Designing an antibody Fv against the MPN domain of Clos_1766

The starting design is an antibody Fv that sits against loops, helices and strands of its target, the MPN domain of the UPF0758 protein Clos_1766 from Alkaliphilus oremlandii. All structures and binding outcomes here are computed, and none has been checked by experiment.

Starting design: VH: QVQLVQSGAEVKKPGSSVKVSCKASGYTNTFYPLSWVRQAPGQGLEYLGYIYIETGEANYNDKFKGRVTITADKSTSTAYMELSSLRSEDTAVYYCARTEVYSGRDDKDVWGQGTMVTVSS VL: DVVMTQSPLSLPVTLGQPASISCRSSQSVADDFDRDQLYWFQQRPGQSPRRLIYKASNRDSGVPDRFSGSGSGTDFTLKISRVEAEDVGVYYCMQDLKFPFTFGQGTKLEIK

Target: KIKGPDDVSNLLMEEMRYLNKEIFNILLLTTKHDIIAIENISVGSLNASIVHPREVFNRAIKRSSSAIILAHNHPSGDPNPSGEDINITKRLIEAGNIIGISVLDHIIIGDGVYFSMKEHKLI

Computed backbone of the complex, before any changes:
């Protein structure tokens, strides 16, 4: 069960902090925030064309998810979001509101540190 | 080390405006909201608004309804709070602060020294 | 706006004795993960405020362990197990779940 961004970090940091490429994953959650699955959406540079609502919510719908959490890493080790990271997230939130599957947070994994967009009031 | 240094005290007449600056230095991570909070003499704390210096995005307490403007200059890491149509009840110490805490980061809060603004005839 | 109500507003305490400050919000300050967006600040005479407790119960680095925070939802408490002379000042609770972020009225702690 996910109780906050620390739980996402504890789950993903070791797998994602040392990667040479950006990996975009989604955590698929039940209404009680239990993890249904963790699915990879893309490998390589992030942009809105690659991380598209169609791809993200196709996975979420197929798994009967109530909510999702977005996660990706920055190979540089710096977890601060780019403008593109923020824009992608806001677009996915809008789509999720229409579809009825909430995007609860977007976690960026750096080198032993992470950034939660929700905690930073960006979303 | 992280510091917030504010401009000096100001004495203003009713109906005028004041602009207080807040220069951030020593930051290794600049992606935090910078808040403006005021405290009238002998009173509690009141939140005016906040800004992200990186994006210029600001949010305002509706109580001040069009009288407060918060801006930033990214190149100098300086935020500004301008309060217009000043009234005697705007007499207060104005603070800028970085008070957000984030899981996975050991960031303590940082407050400016405060700027006394006195509004009197 | 979320209204934060503190009690007592004035708290005279004998040195070495415990102190307790209550903070109640007009609505829940818990986020989507049931984490309370509740903070405690201390303002010593003539100084800027400083954060003591974040997310209801977590002590900031450098804050003595005699300070503790507790509570959830709408009802929160700051406790000082043994009041010291340096604890004199005004204590504020604050929420940052819903903008505008709001403070309690403050509790002035004094040594008898």
């Amino acid at each position: 069960k996910i109780k906050g961004p620390d739980d996402v970090s504890n789950l993903l940091m070791e797998e994602m902090r040392y990667l040479n490429k950006e990996i975009f994953n989604i955590l698929l959650l039940t209404t009680k925030h239990d993890i249904i699955a963790i699915e990879n959406i893309s490998v390589g540079s992030l942009n809105a064309s690659i991380v598209h609502p169609r791809e993200v919510f196709n996975r979420a719908i197929k798994r009967s998810s109530s909510a999702i959490i977005l996660a990706h890493n920055h190979p540089s080790g710096d977890p601060n979001p780019s403008g593109e990271d923020i824009n992608i997230t806001k677009r996915l939130i809008e789509a999720g509101n229409i579809i009825g599957i909430s995007v609860l947070d977007h976690i960026i994994i750096g080198d032993g540190v992470y950034f939660s967009m929700k905690e930073h009031k960006l979303i | 080390q992280v510091q917030l240094v504010q401009s000096g005290a100001e004495v203003k007449k009713p109906g005028s405006s004041v602009k207080v600056s807040c220069k951030a230095s020593g930051y290794t991570n600049t992606f935090y909201p910078l808040s403006w909070v005021r405290q009238a003499p002998g009173q509690g704390l009141e939140y005016l608004g906040y800004i992200y210096i990186e994006t210029g995005e600001a949010n305002y307490n509706d109580k001040f309804k069009g009288r407060v403007t918060i801006t930033a200059d990214k190149s100098t890491s300086t935020a500004y709070m301008e309060l217009s149509s000043l009234r005697s009840e705007d007499t207060a110490v104005y603070y800028c602060a970085r008070t957000e805490v984030y899981s996975g980061r050991d960031d303590k809060d940082v407050w400016g020294q405060g700027t006394m603004v006195t509004v009197s005839s | 706006d979320v209204v934060m109500t503190q009690s007592p507003l004035s708290l005279p305490v004998t040195l070495g004795q415990p102190a307790s400050i209550s903070c109640r919000s007009s609505q829940s300050v818990a986020d989507d993960f049931d984490r309370d967006q509740l903070y405690w600040f201390q303002q010593r005479p003539g100084q800027s405020p400083r954060r003591l407790i974040y997310k209801a119960s977590n002590r900031d680095s450098g804050v003595p362990d005699r300070f503790s925070g507790s509570g959830s939802g709408t009802d929160f408490t700051l406790k000082i197990s043994r009041v010291e002379a340096e604890d004199v000042g005004v204590y504020y609770c604050m929420q940052d779940l819903k903008f505008p972020f709001t403070f309690g009225q403050g509790t002035k702690l004094e040594i008898k």

Numbering is sequential along each chain. Binder residues are marked VH or VL, and unmarked residues are the target's. VH F31 rests on N80, P81 and F115, while VH Y52 and VH Y102 hydrogen-bond to H120. VL F33 covers a patch including I2, H33 and L104, and salt bridges join VL R35 to E119 and VL D96 to K121. Each design builds on the best design so far, and replacements carry forward only when they improve on it.

1. What does VH F31W + Y102H + G104S + R105L do? VH F31 touches N80, P81 and F115, VH Y102 meets E119 and H120, and the other two graze Y114. Prediction: Computed binding is about level. VH W31 additionally reaches I86 and L122, VH H102 keeps a bond to H120, VH S104 bonds to the Y114 backbone, and VH L105 meets P79 and V113. Backbone hydrogen bonds lost from VH S103 may offset these gains.

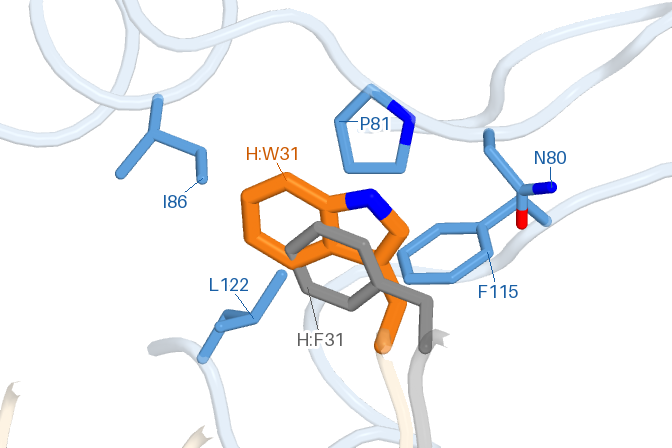
VH F31W, with the old side chain gray, the new one orange, and target N80, P81, I86, F115 and L122 blue. The close-ups each come from a single predicted structure, whose polar contacts are dashed; the text follows the consensus of the predictions, so the two can differ.

2. VH Y102 lies against E119 and hydrogen-bonds to H120. How does VH Y102Q fare? Prediction: Computed binding goes up, and the replacement is kept. Glutamine still touches H120, but that hydrogen bond disappears, as does one from VH N29 to N80. The contacts do not explain the gain, though a flexible side chain may fit more easily than the ring.

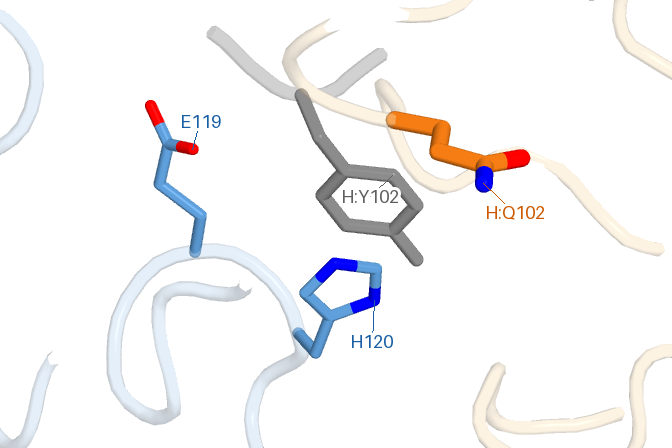
VH Y102Q beside target E119 and H120.

3. VH S103 hydrogen-bonds to Y114 and E119, while VH R105 has no lasting contact. What follows from VH S103G + R105G? Prediction: Predicted affinity hardly moves. Glycine loses the serine's bonds, perhaps balanced by bonds gained from VH N29 to N80 and VL Q37 to K121.

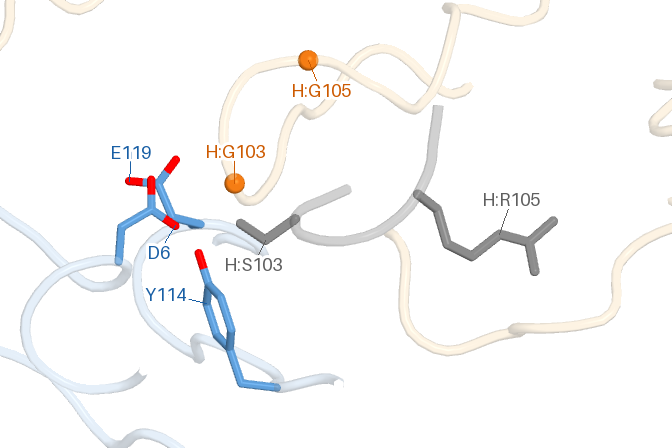
VH S103G + R105G with target D6, Y114 and E119.

4. What happens with VH T55V, where the threonine just brushes I86? Prediction: Computed binding stays much the same. Valine makes a fuller hydrophobic contact with I86, apparently too small a gain to matter.

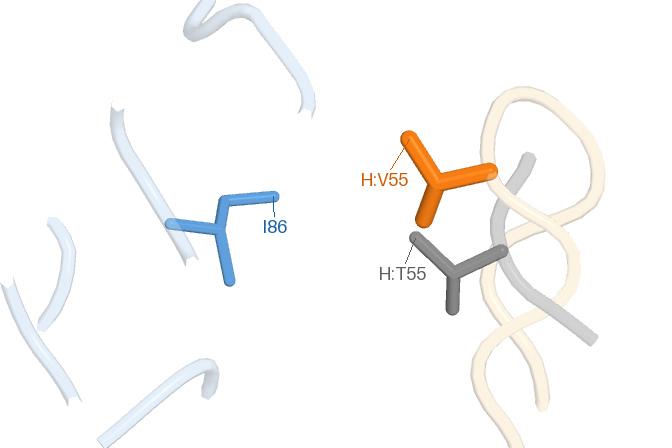
VH T55V next to target I86.

5. How does VH F31Y + Q102E with VL D32M + F33N compare? VH F31 touches N80, P81 and F115, VH Q102 meets H120, VL D32 meets L104, and VL F33 spans I2, K3, G4, H33, I69 and L104. Prediction: Predicted affinity is far lower, and the design is dropped. The Fv cannot be placed reliably, so there are no new contacts to interpret. Disturbing several patches together may be responsible.

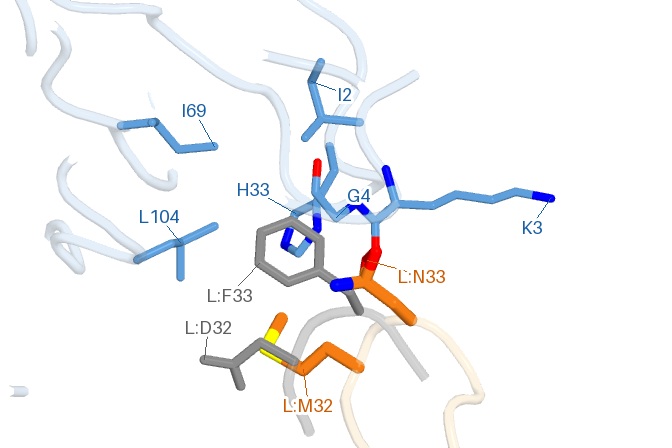
VL D32M + F33N among target I2, H33, I69 and L104.

6. VL R35 forms a salt bridge with E119. What is the effect of VL R35M? Prediction: There is little change in computed binding. Methionine holds no steady contact, which suggests that this salt bridge is dispensable.

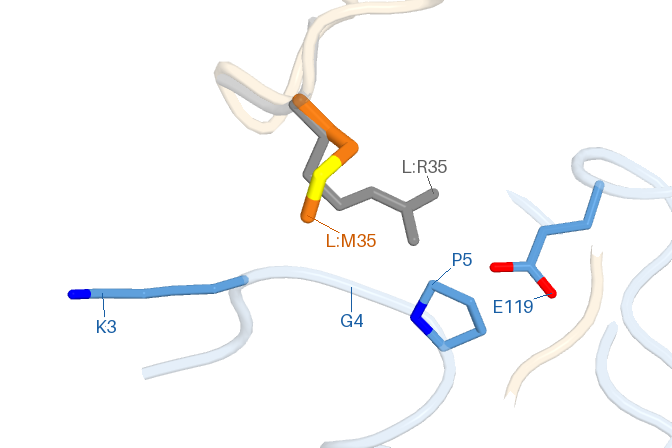
VL R35M with target K3, G4, P5 and E119.

7. What comes of VH P33S + Y52F with VL D32I + D96K? VH P33 touches K121, VH Y52 bonds to the backbone of H120, K121 and L122, VL D32 touches L104, and VL D96 pairs with K121. Prediction: Computed binding goes down, so none is kept. VH S33 gains a bond to the H120 backbone and VL I32 adds H33. However, VH F52 lacks the hydroxyl for tyrosine's bonds, and VL K96 trades a salt bridge for a positive charge beside K121. Either loss could explain the decline, but neither is tested alone.

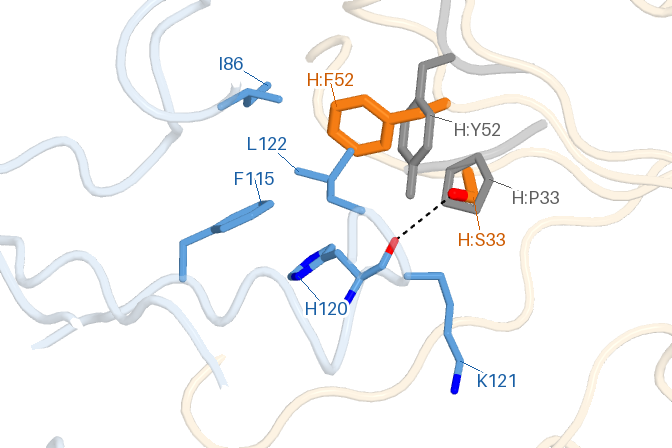
VH P33S + Y52F near target F115, H120, K121 and L122.

8. VH Y32 and VH Q102 both touch H120, VH N29 grazes N80, and VH D106 has no steady partner. Where does VH N29S + Y32A + Q102G + D106R lead? Prediction: Predicted affinity is lower, and the design is set aside. VH S29 and VH R106 only skim the target, while VH A32 and VH G102 both leave H120. Uncovering that histidine is a plausible cause.

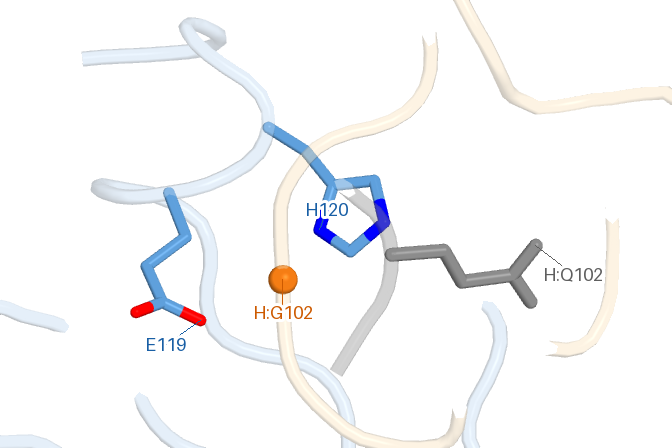
VH Q102G beside target E119 and H120.

9. What about VH T30G + Y32A + I53P + Q102I? Of the old residues, only VH Y32 and VH Q102 steadily touch the target, both at H120. Prediction: Computed binding holds roughly steady. VH A32 scarcely reaches H120, but VH I102 stays against it. Comparison with design 8 suggests that a side chain at VH 102 helps and need not be polar, although the other replacements differ too.

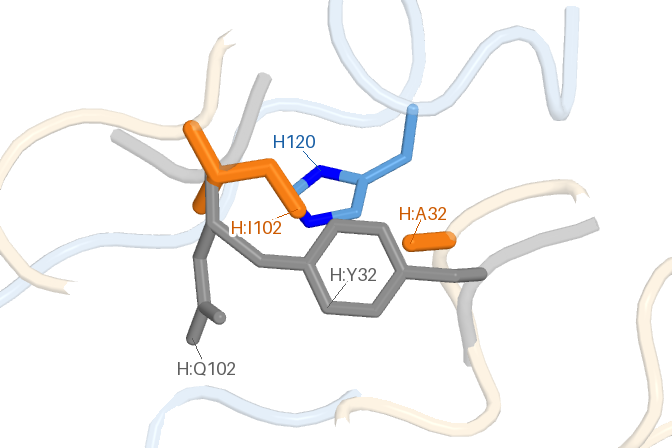
VH Y32A + Q102I around target H120.

10. VH T55 still only brushes I86. How does VH T55Y do? Prediction: Predicted affinity is similar. Tyrosine lies on P81, G83 and I86 and bonds to the P81 backbone, but VH F31 loses P81 and F115. The two rings may compete for one surface.

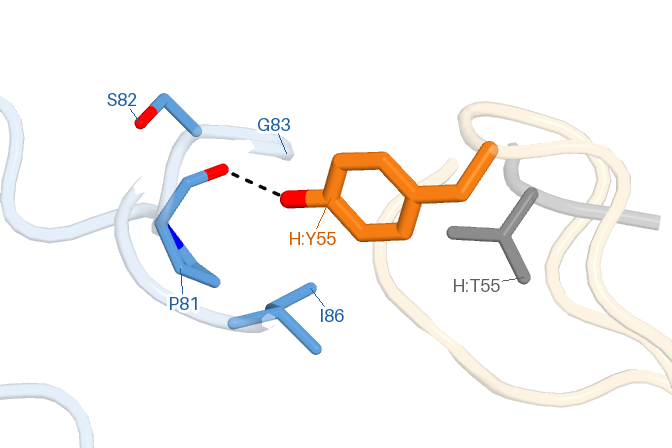
VH T55Y with target P81, S82, G83 and I86.

11. What results from VH T55V + G104N, given that the threonine grazes I86 and the glycine has no lasting contact? Prediction: Computed binding is essentially unchanged. VH V55 skims G83, and VH N104 skims V113 and Y114, probably too lightly to count.

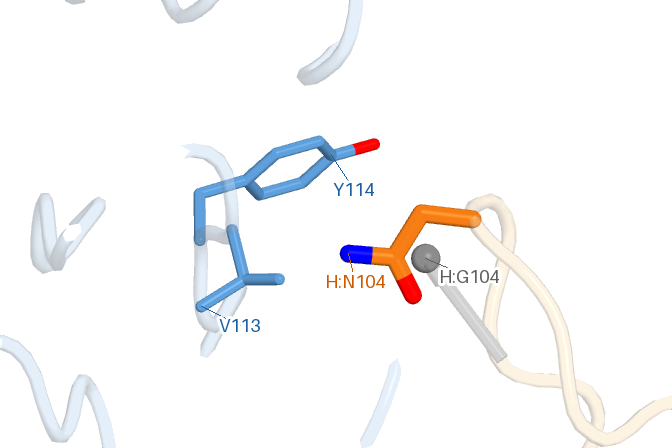
VH G104N near target V113 and Y114.

12. VH F31 rests on N80, P81 and F115, and VH E100 on K121. What does VH F31N + E100V bring? Prediction: Predicted affinity is higher, and both join VH Y102Q in the best design so far. VH N31 hydrogen-bonds to N80 and keeps F115, while VH V100 settles against H120. The new bond may help, as may having an uncharged side chain within the interface, but their effects cannot be separated.

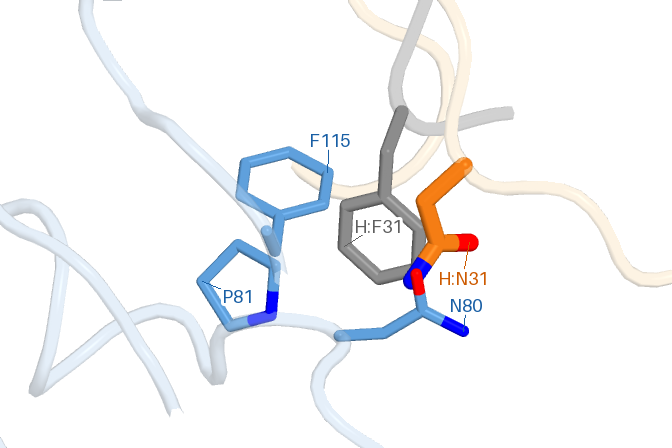
VH F31N facing target N80, P81 and F115.

13. How does VH N31F + P33M + I53P + G104N turn out? VH N31 bonds to N80 and touches F115, VH P33 now touches H120, and the others lack steady contacts. Prediction: Computed binding goes up sharply, and all four are kept. VH F31 spans N80, P81, I86, F115 and L122, VH M33 lies against K121, and VH N104 meets Y114. VH R105 also gains a bond to N80, and VL D32 a salt bridge to K118. Broader nonpolar packing probably contributes, though no single replacement can take the credit.

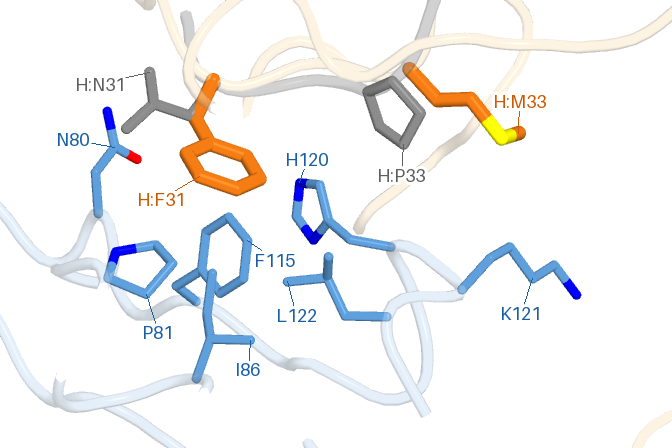
VH N31F + P33M among target N80, P81, I86, F115, H120, K121 and L122.

14. VL F101 has no stable contact in the best design so far. What does VL F101Y do? Prediction: Predicted affinity remains about the same. Tyrosine only grazes K121, so its hydroxyl seems to find no useful partner.

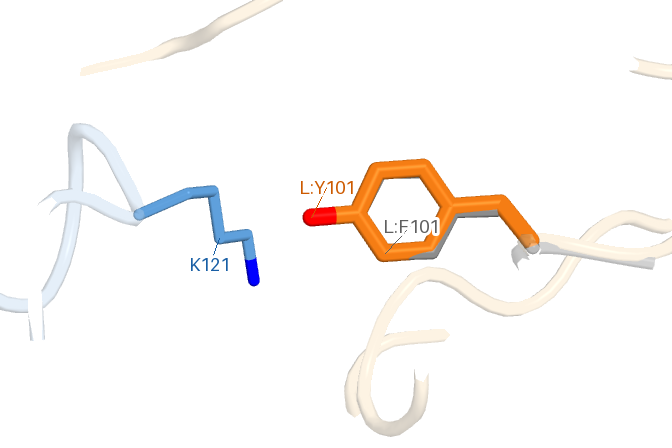
VL F101Y near target K121.

15. VL F33 spans I2, K3, G4, H33, I69 and L104. What follows from VL F33E? Prediction: Computed binding shows no clear shift. Glutamate keeps only L104 from that patch and sits near the like-charged D105, but forms a salt bridge with K118. Either the bridge compensates, or the ring contributes less than its reach suggests.

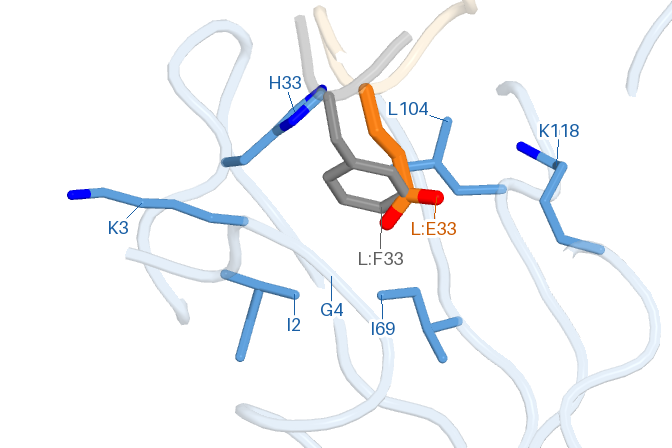
VL F33E with target I2, H33, I69, L104 and K118.

The overall best is design 13, with far higher predicted affinity than the start and a confidently modelled interface. It carries VH P33M + I53P + E100V + Y102Q + G104N, with VH F31 restored and VL unchanged.

Final design: VH: QVQLVQSGAEVKKPGSSVKVSCKASGYTNTFYMLSWVRQAPGQGLEYLGYIYPETGEANYNDKFKGRVTITADKSTSTAYMELSSLRSEDTAVYYCARTVVQSNRDDKDVWGQGTMVTVSS VL: DVVMTQSPLSLPVTLGQPASISCRSSQSVADDFDRDQLYWFQQRPGQSPRRLIYKASNRDSGVPDRFSGSGSGTDFTLKISRVEAEDVGVYYCMQDLKFPFTFGQGTKLEIK

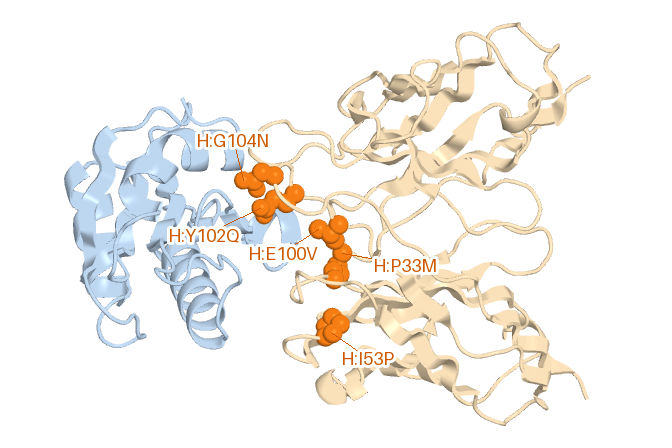
The final complex, with the target pale blue, the binder pale orange, and side chains that differ from the start as orange spheres.

The predictions favor a binder centred on Y114, F115, H120, K121 and L122. The clearest preference is for glutamine over tyrosine at VH 102, where it finally bonds to H120 and the backbone of Y114 and S116. Grouped replacements support nonpolar side chains at VH 100 and VH 33, against H120 and K121, and asparagine at VH 104, against Y114. Phenylalanine at VH 31 suits the hydrophobic surface around F115, although asparagine also appears in an improved design. Tyrosine at VH 52, for backbone hydrogen bonds, and an acid at VL 96, opposite K121, look worth preserving.

The predictions disfavor combinations that strip side chains away from H120, remove the VH 52 hydroxyl while reversing the VL 96 charge, or disturb several contact patches as design 5 does. VL 33 and VL 35 each tolerate the single replacement tried, and extra contact from VH 55 brings no clear rise in computed binding.